# A minibinder against a Nudix hydrolase domain-containing protein

The starting design was an 84-residue minibinder with four helices, modelled against a Nudix hydrolase domain-containing protein.

Target sequence: MYKVFVNDRPIIFTSSLKNEENYPVLKIKDIVIRRIINQVKTGKLKGVYLYSKTLELDWQSFCEDYNMIKAGGGLVCNQKKELLFIFRARKWDLPKGRIHQNENIEETAIREVEEECGISGVSIKKFLLNTYHFYYHERKLRLKKIYWYLMYTDYSGKLTPLSEEGIKRVQFKNPIQVSTALQNTYANVRSVLKEYYKLKE

Starting binder sequence: NSPERRQEYIDDIAELQRELPELIAALAASGSPKPRITYLRRIFRATKRIARLQRILAGEISEEDDDNYSSDEVDEEFEQLLAQ

Modelled complex:
Amino acid sequence: MYKVFVNDRPIIFTSSLKNEENYPVLKIKDIVIRRIINQVKTGKLKGVYLYSKTLELDWQSFCEDYNMIKAGGGLVCNQKKELLFIFRARKWDLPKGRIHQNENIEETAIREVEEECGISGVSIKKFLLNTYHFYYHERKLRLKKIYWYLMYTDYSGKLTPLSEEGIKRVQFKNPIQVSTALQNTYANVRSVLKEYYKLKE
Amino acid sequence: NSPERRQEYIDDIAELQRELPELIAALAASGSPKPRITYLRRIFRATKRIARLQRILAGEISEEDDDNYSSDEVDEEFEQLLAQ
């Protein structure tokens, strides 16, 4: 299944009729996708399942139609087992950013973490998951795919928020502070943490 | 626009305006191409961020547009300028 967030509300592309949430289930062949996106954006729909028997083909077509942008980001763990968060637009978030020319997505993820937080010595431990969301640029709807990596650092120096990105704070958080931050964050960040906590089961 | 949100934008502009001379000085002191490109990108981002915040304060674009702000498009523009 593929979950795409619009204003923190999910559009879930699935081939399964056994669904965890009580959202409407619509057949992807029977709907106009742009209309559904607008209904989720405005909150007329709190979420929706888009059912398809040919899920992978329909998902690929959807991604092509919206000119999907690739980004990389990280859930960074330090020696104290704290997790690195940024604060921007009045919400806690994870460091991430768009791929540049002449770099691969893993290089992007490390670079964005180090740039946005003012740290060094970050290395990837493993891939966690992809997340997807819509955003608007000049009234055009754009789809962003973020590759999320579990990362490690032994960095213990000063944290410096990248102010030109609107980042107000950068902080390594202990488990209690993480729980608090997840009450004021994006749905995609909650998905990243959910995946991380599955590794600890 | 609430008065608290407007004051936040004003403060952000002032912070970026204080940082710009430091970035320009760091660029001038840099001799290697990679550090120079990094400082140029940061100057470009800061300049674009200031201009965007000024447009919000002027009512030309909405606060919702700023809540979804991303430097992705600014970075695209910068890369195009570098290619010239």

On binder helix 1, E8 and D12 formed salt bridges with target R90 and K168, while L16 and E19 met target S163. On helix 2, R42 and R45 paired with target E164 and E165. D67 of helix 3 also reached target R90, and the following loop hydrogen-bonded to target R88 and K144. Helix 4 placed S71 at target E165 and turned D72, E73 and E76 toward a basic patch formed by target R98, R142 and K144.

All structures were computed rather than measured, so every binding effect here is a prediction. Each round mutated the best design so far, called the reference, and mutations always refer to binder residues.

## The loop and the surrounding salt bridges

In round 1, the R42F, E64R, D67L and S70T variant was compared with the starting design, and its predicted binding was judged far worse. Binder R42 had paired with target E164, D67 with target R90, and S70 with target K144, while E64 had no consistent partner. The variant could not be placed reliably, so its contacts were unknown. Replacing salt-bridging residues with hydrophobic ones was a plausible cost, but no mutation was tested alone.

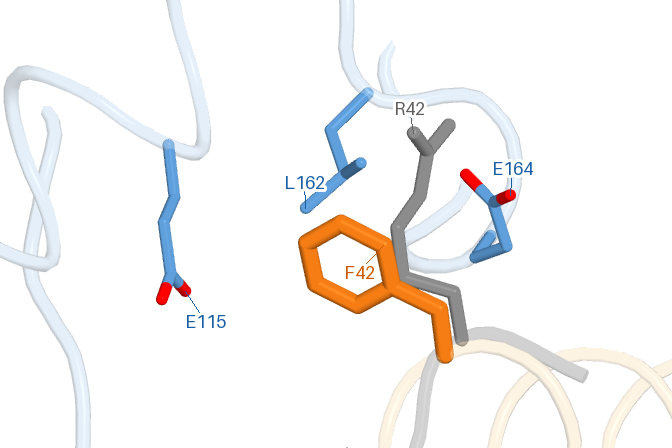
Binder R42F near target E115, L162 and E164, with the old side chain in gray, the new one in orange and target residues in blue. In every panel, a dashed line is a polar contact in that particular model; the discussion ignores those that don't recur across predictions.

For R5E, D12Y and D72Y in round 2, the predicted outcome against the reference was a loss. Binder E5 no longer reached target R90, and D67 also lost its bridge to that arginine. Y12 hydrogen-bonded to the target backbone at S163 and G166, and Y72 lay against target G97, R98 and K144. The tyrosines thus found surface to cover, but apparently too little to compensate for the aspartates' salt bridges to target K168 and K144.

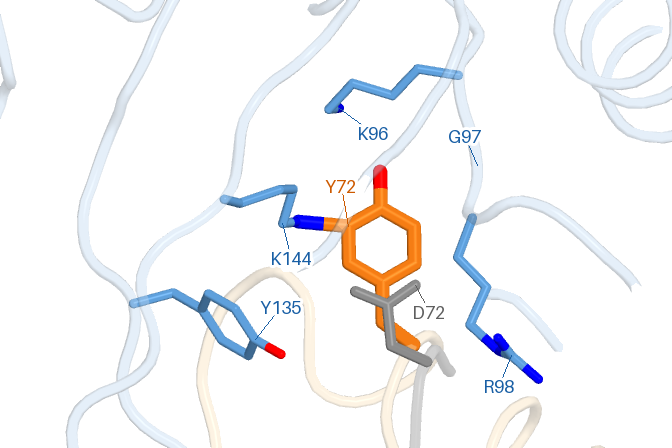
Binder D72Y among target G97, R98, Y135 and K144.

Incorporating R5Q, E19T, S71R and E73S in round 3 was predicted to reduce affinity. Binder R71 went beyond the serine's hydrogen bond, bridging to target E116 and E165 and bonding to the backbone of K96. However, S73 kept only a contact with target H137, giving up Y135 and R142, and Q5 and T19 merely grazed their former partners. The binder shifted and its loop lost the hydrogen bonds to target R88 and K144, so the losses probably outweighed what the arginine added.

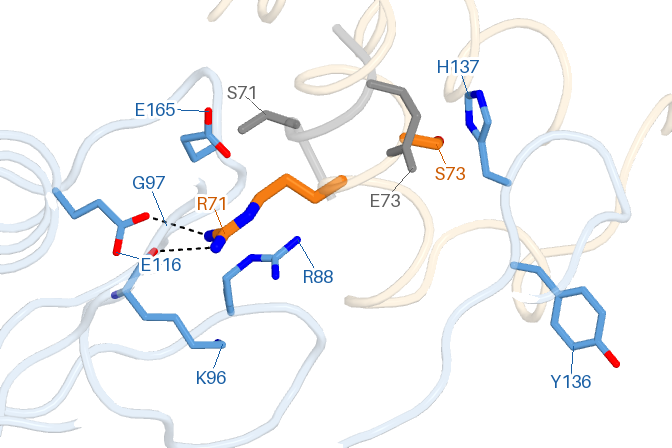
Binder S71R and E73S with target K96, E116, H137 and E165.

With E8K, Y69F, S70D and D72A in round 4, predicted binding weakened sharply, and no dependable bound arrangement emerged. In the reference, binder E8 and D72 had paired with target R90 and K144, and Y69 and S70 had supplied the loop's hydrogen bonds. Reversing one negative charge and deleting another beside basic target residues was a likely source of the damage.

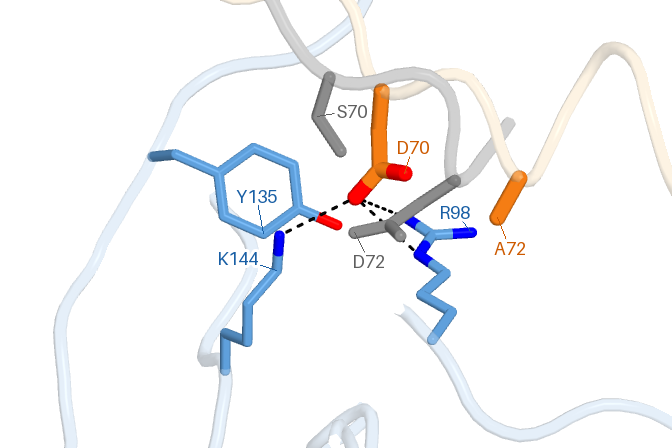
Binder S70D and D72A near target R98, Y135 and K144.

Round 5 set E8R, Y69L and E79A against the reference, and computed binding was judged far worse. The binder's placement was again uncertain. Binder E79 had only brushed target H100, and Y69 had bonded to target R88 through a backbone interaction. As in round 4, position 8 had turned positive near target R90, which suggested repulsion, although both rounds also changed position 69.

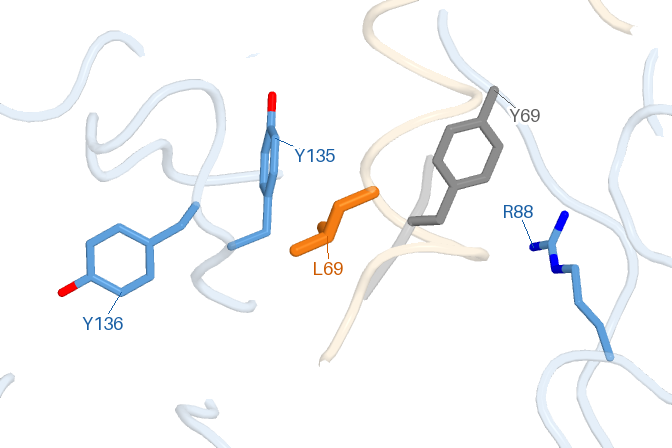
Binder Y69L near target R88, Y135 and Y136.

## The surface around target Y135, H137 and R142

In round 6, the expected binding outcome for E8Y, E15Q, E73Y and E79T was a loss relative to the reference, still the starting design. Binder Y8 rested on target K168 in place of the bridge to R90. Y73 covered target Y135, H137 and R142 but made neither the glutamate's hydrogen bond nor its salt bridge. Positions 15 and 79 had little contact before or after. Aromatic contact again seemed a poor substitute for charge pairing.

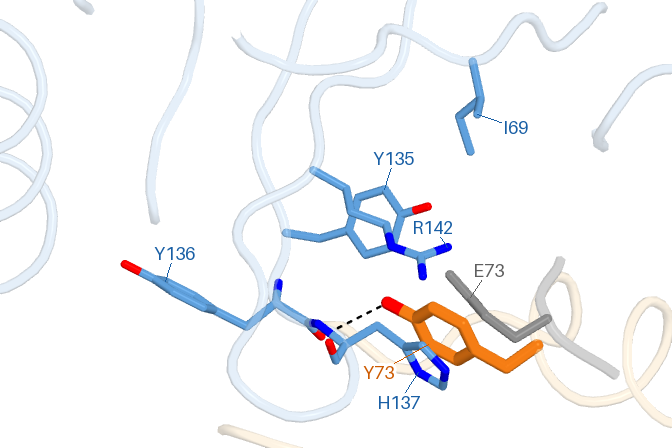
Binder E73Y beside target Y135, H137 and R142.

Incorporating Y69F, E73D and E76I in round 7 was predicted to boost affinity, and this variant became the reference. The shorter binder D73 kept the bridge to target R142 and the hydrogen bond to Y135, and added a hydrogen bond to H137. I76 gave up its predecessor's salt bridges but stayed against target R98, which now paired with binder E79. An arginine can accept nonpolar contact along its stem while an acid meets its tip, which may explain why this arrangement worked.

Binder R49 also settled against target E164 and G166, whereas F69 had no regular contact and S70 lost its bond to target K144. The gain could not be assigned to any one mutation.

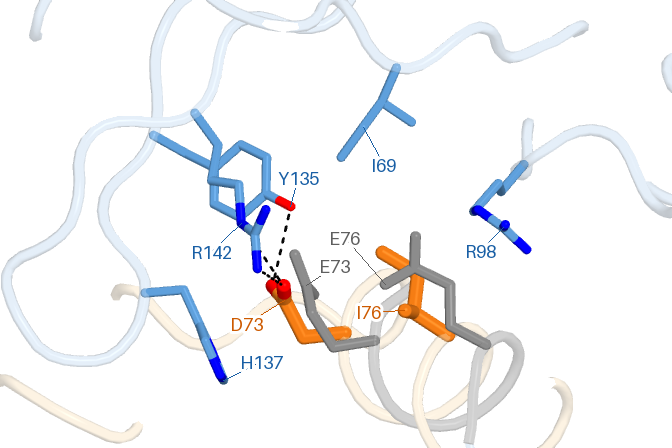
Binder E73D and E76I with target R98, Y135, H137 and R142.

With S2V, E15Q, A46S and S70T in round 8, modelled binding improved, and all four were carried forward. Binder T70 leaned on target Y135 just as the serine had. Q15 and S46 stayed at the fringe of target S163 and E164, and V2 had no lasting contact. These essentially unchanged contacts did not explain the improvement.

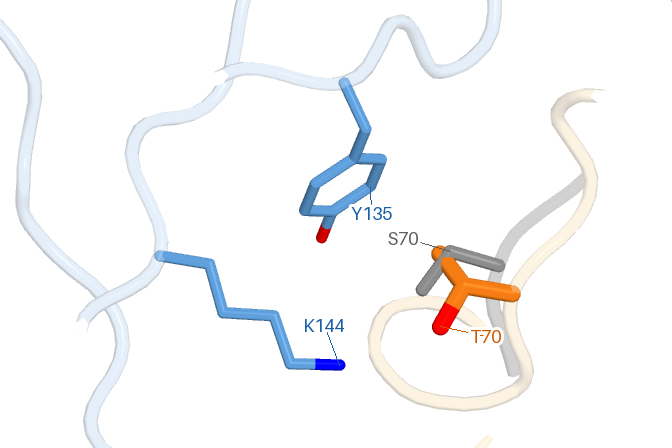
Binder S70T beside target Y135 and K144.

In round 9, the Y9F, P35D and D73E variant was assessed against the reference, and its predicted binding was about equivalent, so it was not adopted. Binder E73 kept the bonds to target Y135 and R142 but not the hydrogen bond to H137, while D75 gained a bridge to target R98. F9 and D35 did not engage the target. Either acid therefore appeared acceptable at position 73.

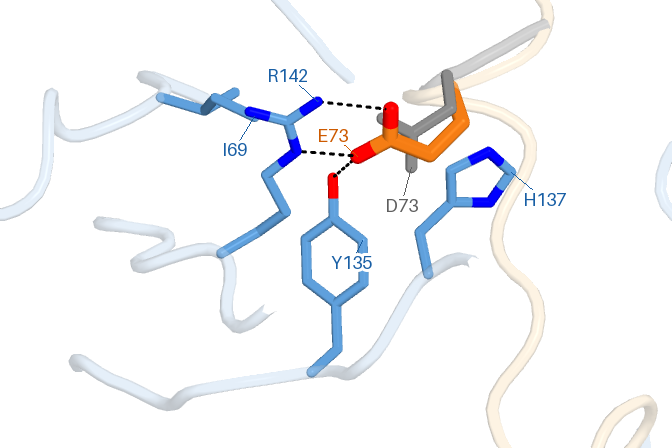
Binder D73E beside target Y135, H137 and R142.

## Helix 4 around target R98

For R41N, S71H and E79Y in round 10, the computed binding outcome was a large loss against the reference. Binder H71 still hydrogen-bonded to target E165, but N41 left target H100 and Y79 lost the bridge to target R98. The binder moved, separating its D73 from target R142 and its D72 from target R98. Both bulky replacements at position 71, arginine and histidine, came with such movement, hinting at limited room there.

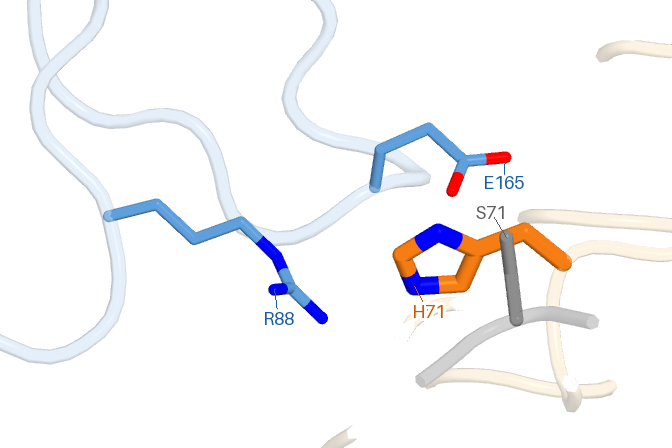
Binder S71H near target R88 and E165.

Incorporating D12Q, T70V and I76W in round 11 was expected to reduce affinity. Neutral binder Q12 lost the bridge to target K168, and V70 slipped off target Y135. W76 still lay against target R98, but the binder repositioned, and its E79 no longer paired with that arginine. The missing charge at position 12 or the bulk at position 76 could have been responsible.

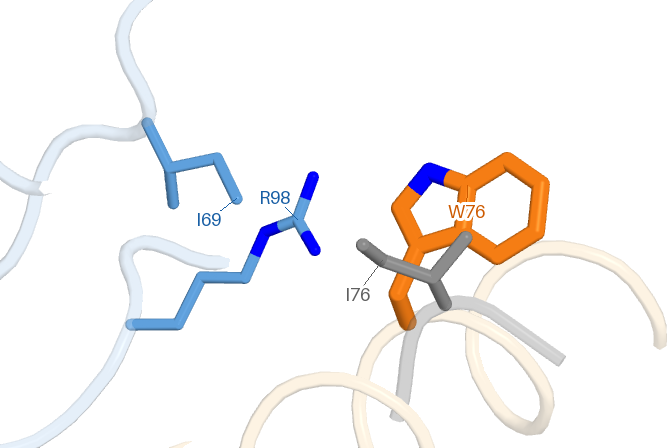
Binder I76W near target I69 and R98.

With D12E, D72N and E79Y in round 12, predicted binding weakened greatly. Binder E12 preserved the bridge to target K168. N72 hydrogen-bonded to the backbone of target R98 but lost the bridge to K144, and Y79 again abandoned target R98. As the binder shifted, its L16 and R49 came away from target E164. New salt bridges formed to target E115 and R98, yet they apparently could not offset the removal of acids from helix 4.

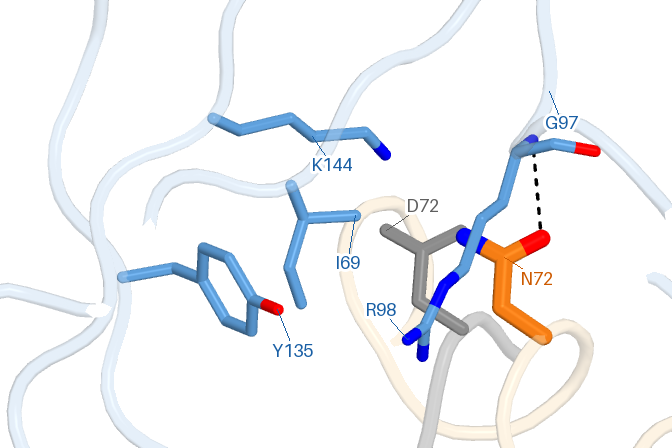
Binder D72N among target G97, R98, Y135 and K144.

Round 13 compared L16R, D72I and I76D with the reference, and modelled binding was judged far worse. No trustworthy complex was obtained. Binder L16 had rested on target S163 and E164, I76 on target R98, and D72 had bridged to target K144. Every variant lacking D72 had now fared worse, which pointed to a need for its charge, though other mutations always came along.

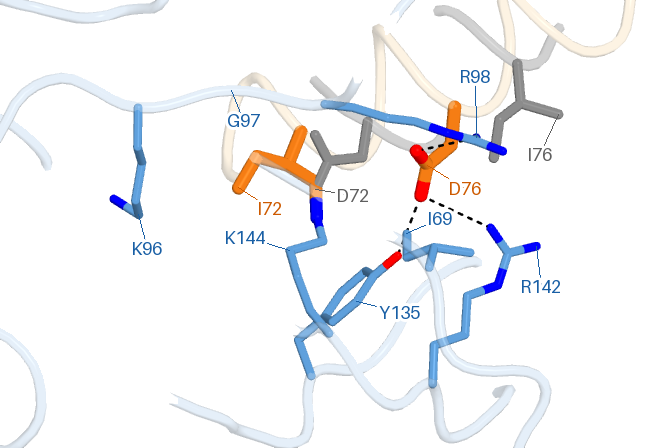
Binder D72I and I76D with target R98, Y135, R142 and K144.

## The interface margins and target E165

In round 14, the predicted binding outcome for R52M, V74I and L81R was a gain, and the variant became the reference. None of these positions held a consistent target contact before or after. Elsewhere, binder D66 gained a backbone hydrogen bond with target R88, F69 nestled against target R88 and E165, and D67 lost its bridge to target R90. The mutations may have acted indirectly, by changing how the loop was presented.

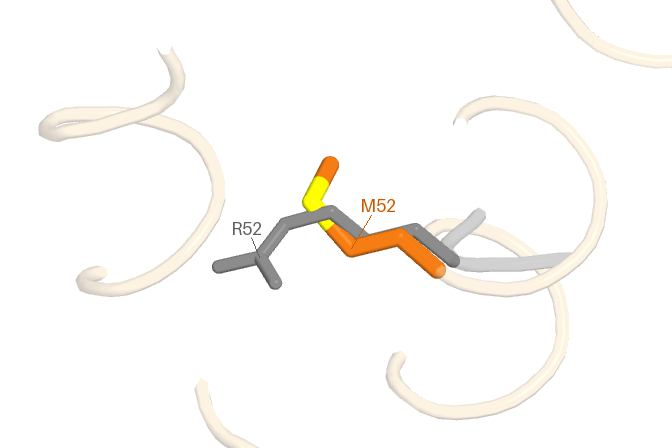
Binder R52M, with no target residue close enough to be drawn.

Incorporating Q7A, S71T and Q80R in round 15 was predicted to leave affinity about the same, and the reference was retained. Binder T71 kept the hydrogen bond to target E165 and added some packing, while positions 7 and 80 remained without a regular partner. Binder D73 picked up a hydrogen bond to target H137, but D66 lost its bond to target R88 and F69 no longer lay against that arginine. Either small hydroxyl side chain seemed to suit position 71.

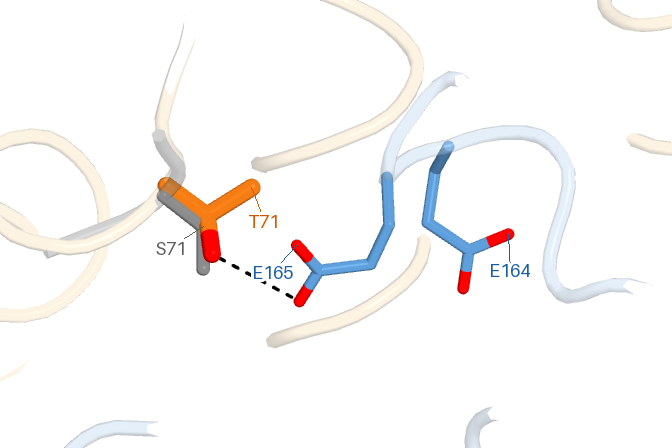
Binder S71T beside target E164 and E165.

## The whole interface

The best design was the round 14 variant, which combined the mutations of rounds 7, 8 and 14: S2V, E15Q, A46S, R52M, Y69F, S70T, E73D, V74I, E76I and L81R. It was predicted to bind far better than the start, and its interface was modelled with confidence.

Final binder sequence: NVPERRQEYIDDIAQLQRELPELIAALAASGSPKPRITYLRRIFRSTKRIAMLQRILAGEISEEDDDNFTSDDIDIEFEQRLAQ

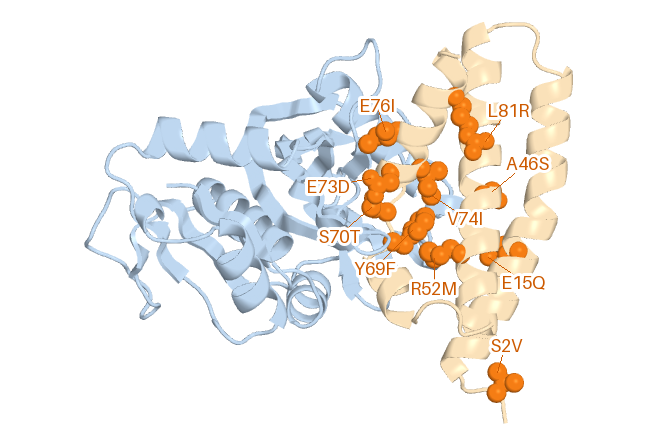
The final complex, with the target in pale blue, the binder in pale orange and side chains that differ from the start as orange spheres.

The predictions favored binder acids facing the target's basic residues: E8 at R90, D12 at K168, D72 at K144, aspartate or glutamate 73 at R142, and E79 at R98. Target S163 to G166 called for different partners, with binder R42 and R45 supplying positive charge, L16 and R49 packing, and serine or threonine 71 bonding to target E165. The best design also set binder F69 against target R88, T70 against target Y135 and I76 against target R98, although none of these was tested alone.

The predictions disfavored combinations that put a positive charge at binder position 8, neutralized positions 12, 72 or 73, or placed bulky residues at 71, 76 or 79. Overall, they favored keeping the charge pairs and fitting modestly sized side chains around them over trading salt bridges for large aromatic rings.